Side-chain substitutions in a minibinder for a UspA domain

A lysine closes the chain of the target, a UspA domain-containing protein from Noviherbaspirillum, and sits just beyond an exposed β-strand. This lysine, the strand and a neighbouring helix framed the site for a 78-residue minibinder. All structures and binding effects described here were computed, and none was measured.

The target sequence, possibly one domain of a longer protein, was: MRKILVPVDASESARHAALHAAALANDNPAIQLHLLNVQEPLEVRSHAYLSPQETKSIQATDAQAVLQKVMELLDEAGVAYRADWRAGDIAPTVAAYAEEIGCESIVMGTRGLGPVGNLVMGSVATKVVHLVKVPVTLVK

The starting binder was: MKLKKLRESLTKEDKELLEVIEIMAKIAKERPSGGPVDAIVDISNVSEEDQEIIEEEAKELMKGANYKLILKKAKKKQ

Folding the sequences together gives this model.
Amino acid sequence: MRKILVPVDASESARHAALHAAALANDNPAIQLHLLNVQEPLEVRSHAYLSPQETKSIQATDAQAVLQKVMELLDEAGVAYRADWRAGDIAPTVAAYAEEIGCESIVMGTRGLGPVGNLVMGSVATKVVHLVKVPVTLVK
Amino acid sequence: MKLKKLRESLTKEDKELLEVIEIMAKIAKERPSGGPVDAIVDISNVSEEDQEIIEEEAKELMKGANYKLILKKAKKKQ
């Protein structure tokens, strides 16, 4: 089983990355895609105090909505996949999950690489590339 | 090559796309270990004129590169 990790969010680049990974899996049925959505910490001061259970419930709902849209694309493509979510900082969580599942490569979108908002480059893609020890494919 | 003037003829959206491509190339060049970083960008919805400019800029970015930058255009193969 050859595992490719595909981190996803609601961005168009994440959809493009998932479709690229699906094409790889269509060409090689030994490939299994692993979708991961990472939910960032909620801003507590802005939304009244939330219990840990309420926080997790909100994150789970949002993660499932993001994953569902990508799973529909993969179902139409007819490729094998698994899907999960985690809470945490995006890039370290992606790197930890890559180790957890033993993936051989990562295919990901370029969320946060915009001409205006990401010239300061604390971007997820930059951090993932520096944290992981497997090949990475960046998709726009 | 005087690509700065041609670059200014790009639409705002296509200038932004080229800037993203340049950032992707920088990320790929800076990786010291862990295997290759490749970059894939679909430009099929870009006008033919702007595609040519973007392809010329990408050619300059790829000079001496040890990573792949793939510009997808609309094509059917097989």
């Amino acid at each position: 089983m050859r595992k490719i990790l595909v981190p996803v969010d609601a961005s168009e680049s994440a959809r493009h990355a998932a479709l690229h990974a699906a094409a790889l899996a269509n060409d090689n049925p030994a490939i299994q895609l692993h979708l991961l959505n990472v939910q960032e910490p909620l801003e507590v001061r802005s939304h009244a105090y939330l219990s840990p259970q309420e926080t997790k419930s909100i994150q789970a709902t949002d993660a499932q909505a993001v994953l569902q849209k990508v799973m529909e694309l993969l179902d139409e493509a007819g490729v094998a996949y698994r899907a999960d979510w985690r809470a945490g900082d995006i890039a370290p969580t992606v790197a930890a999950y890559a180790e957890e599942i033993g993936c051989e490569s990562i295919v990901m979108g370029t969320r946060g690489l915009g001409p205006v908002g990401n010239l300061v480059m604390g971007s997820v893609a930059t951090k993932v590339v520096h944290l992981v020890k497997v090949p990475v494919t960046l998709v726009k | 090559m005087k690509l700065k003037k041609l670059r200014e003829s790009l639409t705002k959206e296509d200038k932004e796309l080229l800037e993203v491509i340049e950032i992707m190339a920088k990320i790929a060049k800076e990786r010291p270990s862990g295997g290759p970083v490749d970059a894939i960008v679909d430009i099929s919805n870009v006008s033919e004129e702007d595609q040519e400019i973007i392809e010329e800029e990408a050619k300059e970015l790829m000079k001496g590169a040890n990573y792949k930058l793939i510009l997808k255009k609309a094509k059917k193969k097989q």

In the starting model, the binder's first strand paired with the target backbone from V136 to K140, while its second helix lay across the adjacent surface. Each design was compared with the parent sequence, meaning the best design up to that point. Throughout, substituted residues belong to the binder and the residues they contact belong to the target.

The first design was E16L+E30D+K72Y. In the binder's second helix, E16 rested on target P115 and E30 grazed H130, while K72, on the second strand, just reached H20. The design ranked far lower, and no reliable complex was obtained. Such peripheral contacts did not explain so large a loss.

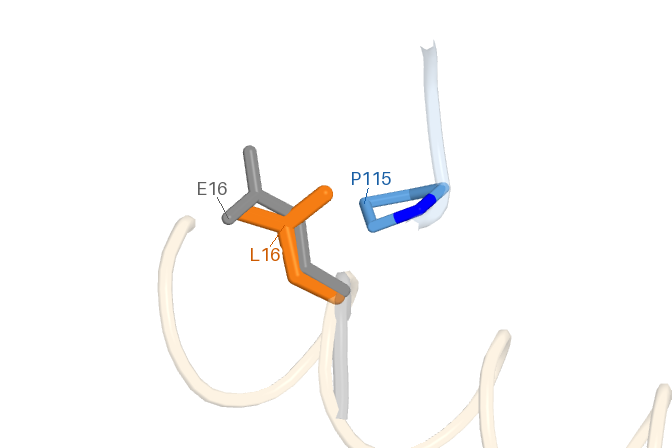
E16L beside target P115, superimposed on the parent pose, with the old side chain gray, the new one orange and target residues blue. In every panel, a dashed line is a polar contact in that particular model; only those that persist from model to model count as bonds in the text.

I23A+D38S+I40V altered both helix and strand. I23 lay against target L113 and M121, D38 made backbone hydrogen bonds with V136 and L138, and I40 bonded likewise with L138 and K140 while touching H20 and T137. The combination was predicted to weaken binding and left the pose uncertain. All three side chains became smaller, so lost packing was a plausible cause.

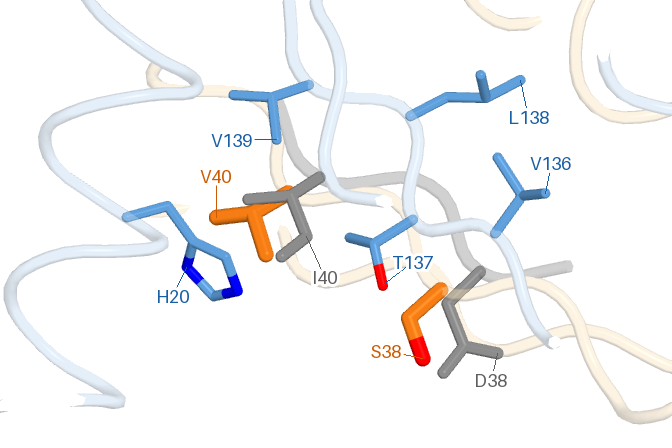
I40V and D38S superimposed on the parent pose, near target H20 and V136 to V139.

In P36L+D38I+I40V+V46S, the same strand positions changed along with two loop residues. P36 sat against target P135 and hydrogen-bonded to the V136 backbone, whereas V46 had no lasting contact. The modelled interaction got stronger, and this design became the parent sequence. The backbone bonds survived, I38 added packing against T137, and V40 touched H20 and V139. Binder I23 and S33 gained contacts with V120 and K133, although M24, I27 and V37 each lost some packing. Isoleucine favors strand structure and probably suited the paired strands better than aspartate, but the gain belonged to the set as a whole.

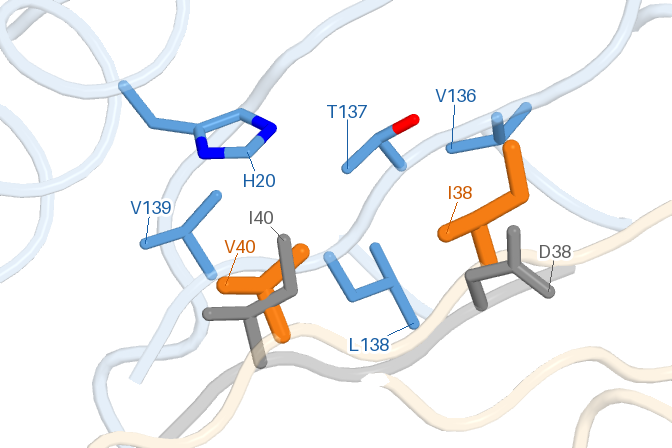
I40V and D38I alongside target H20 and V136 to V139.

I38A then shortened the side chain that lay on target T137, at a position whose backbone paired with V136 and L138. It came out behind in the prediction. Alanine retained the same partners, so the contacts alone did not account for the result. Its smaller surface and weaker preference for strands may have done so.

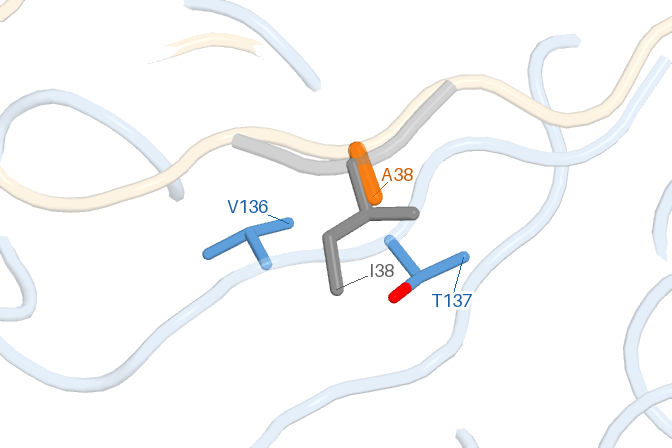
I38A next to target V136 and T137.

L17F placed an aromatic ring in the second helix, where leucine only brushed target K140 in the parent sequence. Binding was predicted to weaken greatly. F17 did pack against K140, but binder V37 lost its contact with L138, suggesting that the ring disturbed the fit of helix and strand.

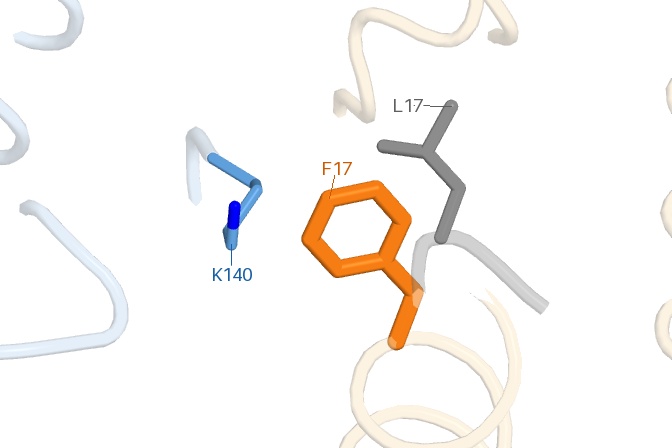
L17F beside target K140.

The next design was I27F+L36I+I38V. Helix residue I27 lay on target T126 and V129, while L36 and I38 covered P135 and T137 along the strand pairing. It ranked far lower, with no dependable pose. Phenylalanine may have been too bulky for the space against the target helix, although the other substitutions could also have contributed.

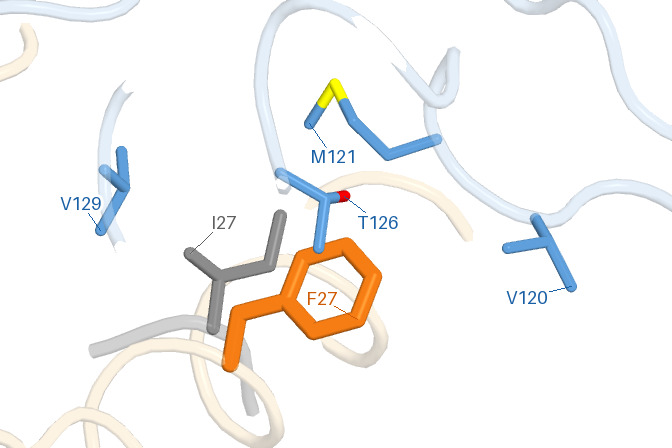
I27F superimposed on the parent pose, among target V120, M121, T126 and V129.

E19Q+E30P+A39G+V40Y changed two helix residues that lacked steady contacts, together with A39, which skimmed target L138, and V40, the strand residue against H20 and V139. This design fell far behind in the prediction and could not be placed with confidence. Proline tends to disrupt helices, glycine loosens strands, and tyrosine needs much more room than valine; any of these might have been responsible.

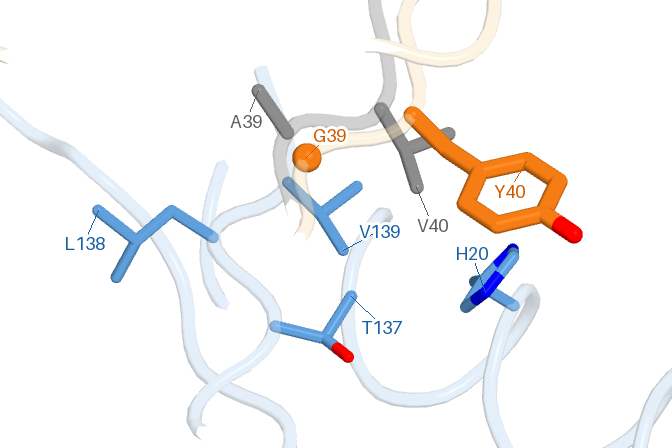
V40Y and A39G superimposed on the parent pose, near target H20, T137, L138 and V139.

I27V+R31S+P32L+K72R took in the loop after the second helix. There R31 hydrogen-bonded to the backbone of target V129, V132 and V134, and P32 leaned on H130. I27 touched T126 and V129, and K72 lay at the fringe of H20. The modelled interaction became much weaker, and no convincing pose emerged. Serine is too short to reproduce the reach of arginine, which offered one likely explanation.

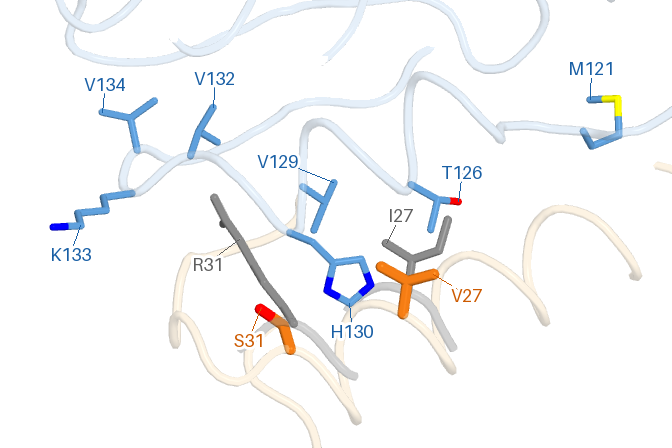
I27V and R31S with target M121, T126, V129, H130 and V132 to V134.

L36I exchanged the loop leucine on target P135 for its isomer, at the position bonded to the V136 backbone. The design ranked lower. Both contacts persisted, but binder I23 no longer reached V120. Branching closer to the backbone may have fitted this loop less well and shifted the binder.

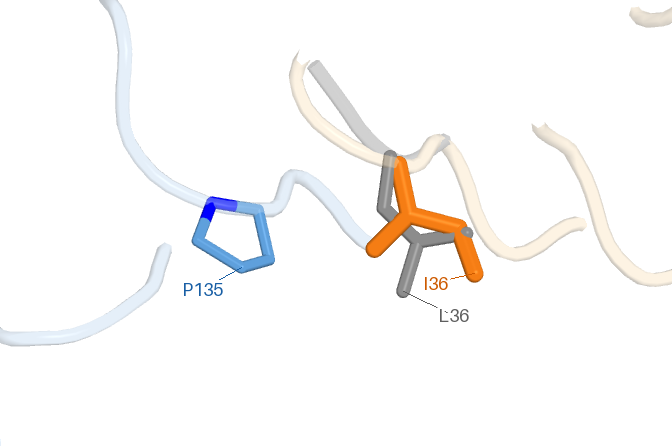
L36I against target P135.

V20W enlarged a residue of the binder's second helix that had touched only target K140. It was predicted to strengthen binding and was carried into the parent sequence. W20 packed against T110, L138 and K140 and formed a hydrogen bond to T110, while binder I23 and I27 lost contact with V120 and T126, respectively. The indole probably filled space that valine had left open, pairing a broad nonpolar face with a donor for the nearby threonine.

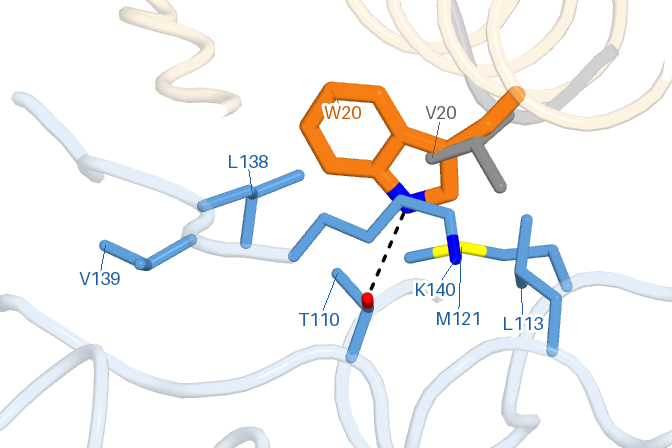
V20W among target T110, L113, M121, L138, V139 and K140.

M24Q+R31Y+L36K replaced the helix methionine lying on target T110, M121 and L138, the arginine bonded to the backbone around V132, and the leucine on P135. The prediction put it far behind, without a trustworthy complex. Tyrosine could not have supplied the hydrogen-bonding pattern of arginine, though the two other substitutions prevented a firm attribution.

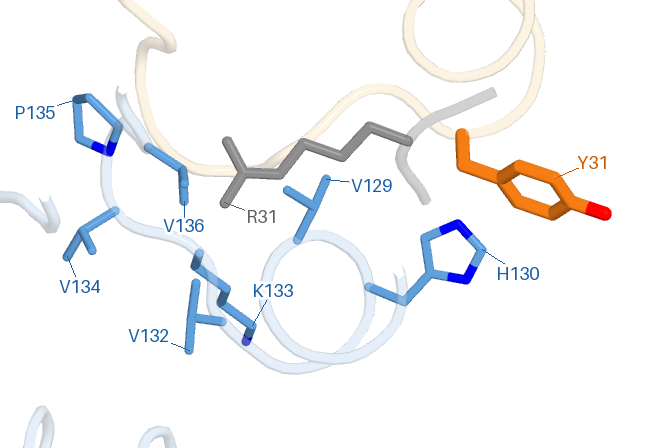
R31Y superimposed on the parent pose, near target V129, H130 and V132 to V136.

L3F lay in the first helix, where leucine had no steady contact with the target. The ranking was essentially unchanged, and the parent sequence was retained. F3 also stayed clear of the target, consistent with a position outside the interface, although binder I23 lost its contact with M121.

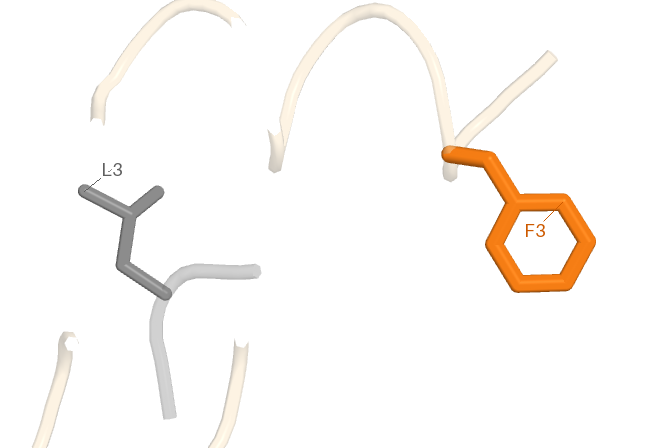
L3F with the old binder superimposed on the new pose, and no target residue near enough to draw.

In E16Y+L17M+R31K, E16 had been grazing target L119, L17 had been resting on K140, and R31 had been bonding to the backbone of V129, V132 and V134. The modelled interaction got weaker. Y16 reached P115 and M17 stayed on K140, while K31 kept the bonds to V129 and V132 but not V134. This suggested that positive charge alone was insufficient, and that the wider guanidinium group of arginine better spanned these backbone carbonyls.

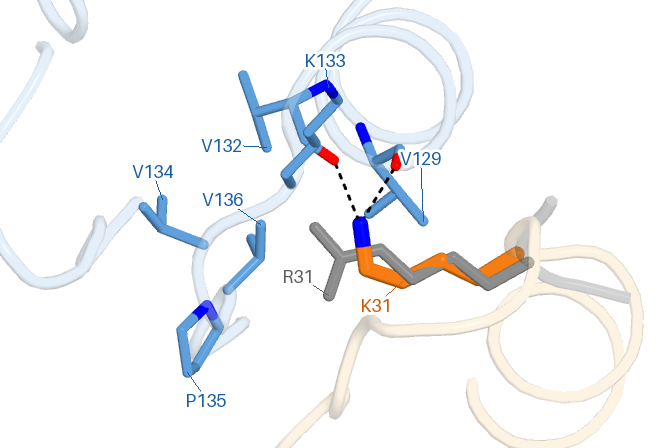
R31K beside target V129 and V132 to V136.

E16Y+R31E+L36E+I70R combined the same tyrosine with acidic replacements for R31, on the target backbone, and L36, on P135. I70, in the second strand, had only brushed target H20. Binding was predicted to be much weaker, and the pose was unresolved. A carboxylate at position 31 would have faced carbonyl oxygens with no hydrogen to donate, which probably contributed.

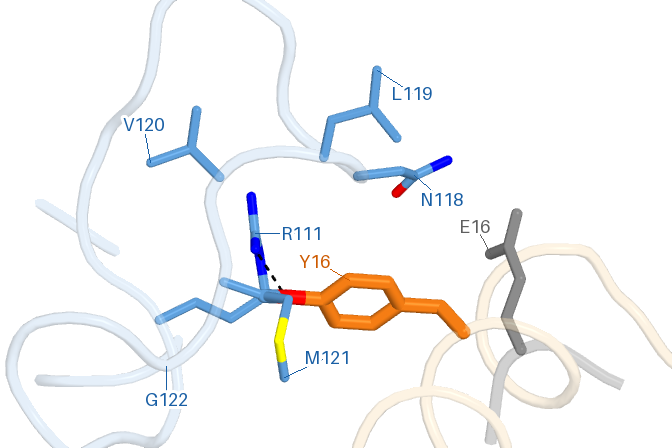
E16Y with target R111 and N118 to G122.

I23A+R31I+S33N+V37I again involved the backbone-bonding arginine, along with I23 on target M121, S33 on K133 and V37 on L138. It ranked far lower. I31 still touched V129 but made no hydrogen bonds, A23 only grazed V120, N33 lost steady contact, and I37 shifted onto V129. Packing also rearranged elsewhere, with binder P32 leaving H130 and W20 reaching V120. Nonpolar contact apparently could not make up for the lost hydrogen bonds, although other losses accompanied them.

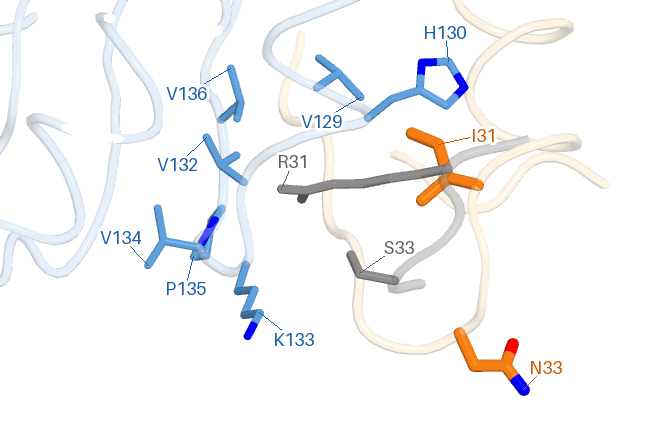
R31I and S33N near target V129, H130 and V132 to V136.

M24N+V41I+L69V changed the methionine on target T110, M121 and L138, the strand valine on K140, and a second-strand leucine with no lasting contact. This design came out ahead in the prediction and replaced the parent sequence. N24 made only glancing contact with M121 and L138, I41 remained on K140, and binder I27 regained T126. A shorter residue at position 24 may have let the helix settle around the tryptophan, but the contacts gave no clear explanation and no substitution was tested alone.

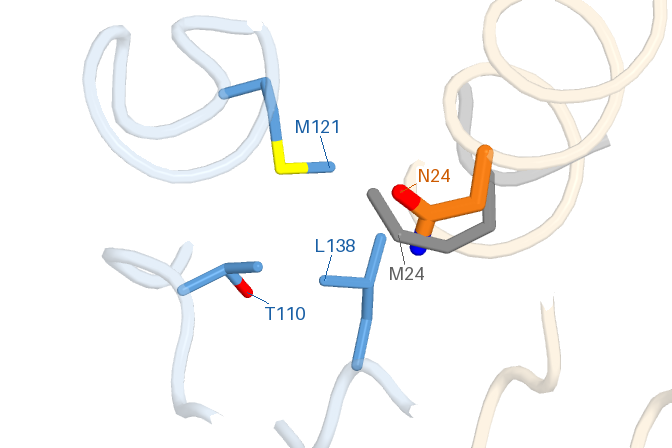
M24N near target T110, M121 and L138.

That design was the best overall, ranking far higher than the start with a confidently predicted interface. It carried V20W+M24N+P36L+D38I+I40V+V41I+V46S+L69V.

Its sequence was: MKLKKLRESLTKEDKELLEWIEINAKIAKERPSGGLVIAVIDISNSSEEDQEIIEEEAKELMKGANYKVILKKAKKKQ

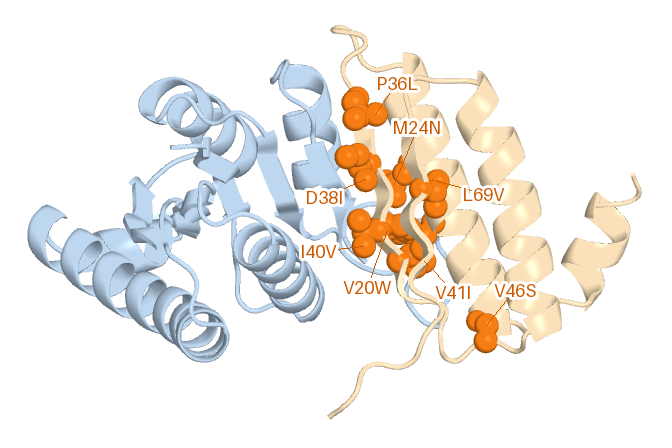
The final complex, with the target pale blue, the binder pale orange and side chains that differ from the start shown as orange spheres.

Taken together, the predictions favored a binder that paired its backbone with target V136, L138 and K140 and covered that strand with aliphatic side chains. Leucine was preferred to isoleucine at binder position 36, over P135, and isoleucine to alanine at position 38, over T137. V40 and I41 completed the pairing region, although their individual value was not established. On the binder helix, the predictions favored tryptophan at position 20, bonded to target T110 and packed among M121, L138, V139 and K140, with I27 against M121, T126 and V129. They also favored arginine at position 31, donating to the backbone of V129, V132 and V134; every design that replaced it ranked lower, though each carried other substitutions.

The changes to avoid, by these predictions, were phenylalanine at position 17, alanine at 38, isoleucine at 36 and, less certainly, loss of the arginine, a ring at 27 or 40, or proline and glycine within the helix and strand. Added bulk was predicted to help at position 20, where the target apparently had room for it, but an extra contact did not in itself make a better design.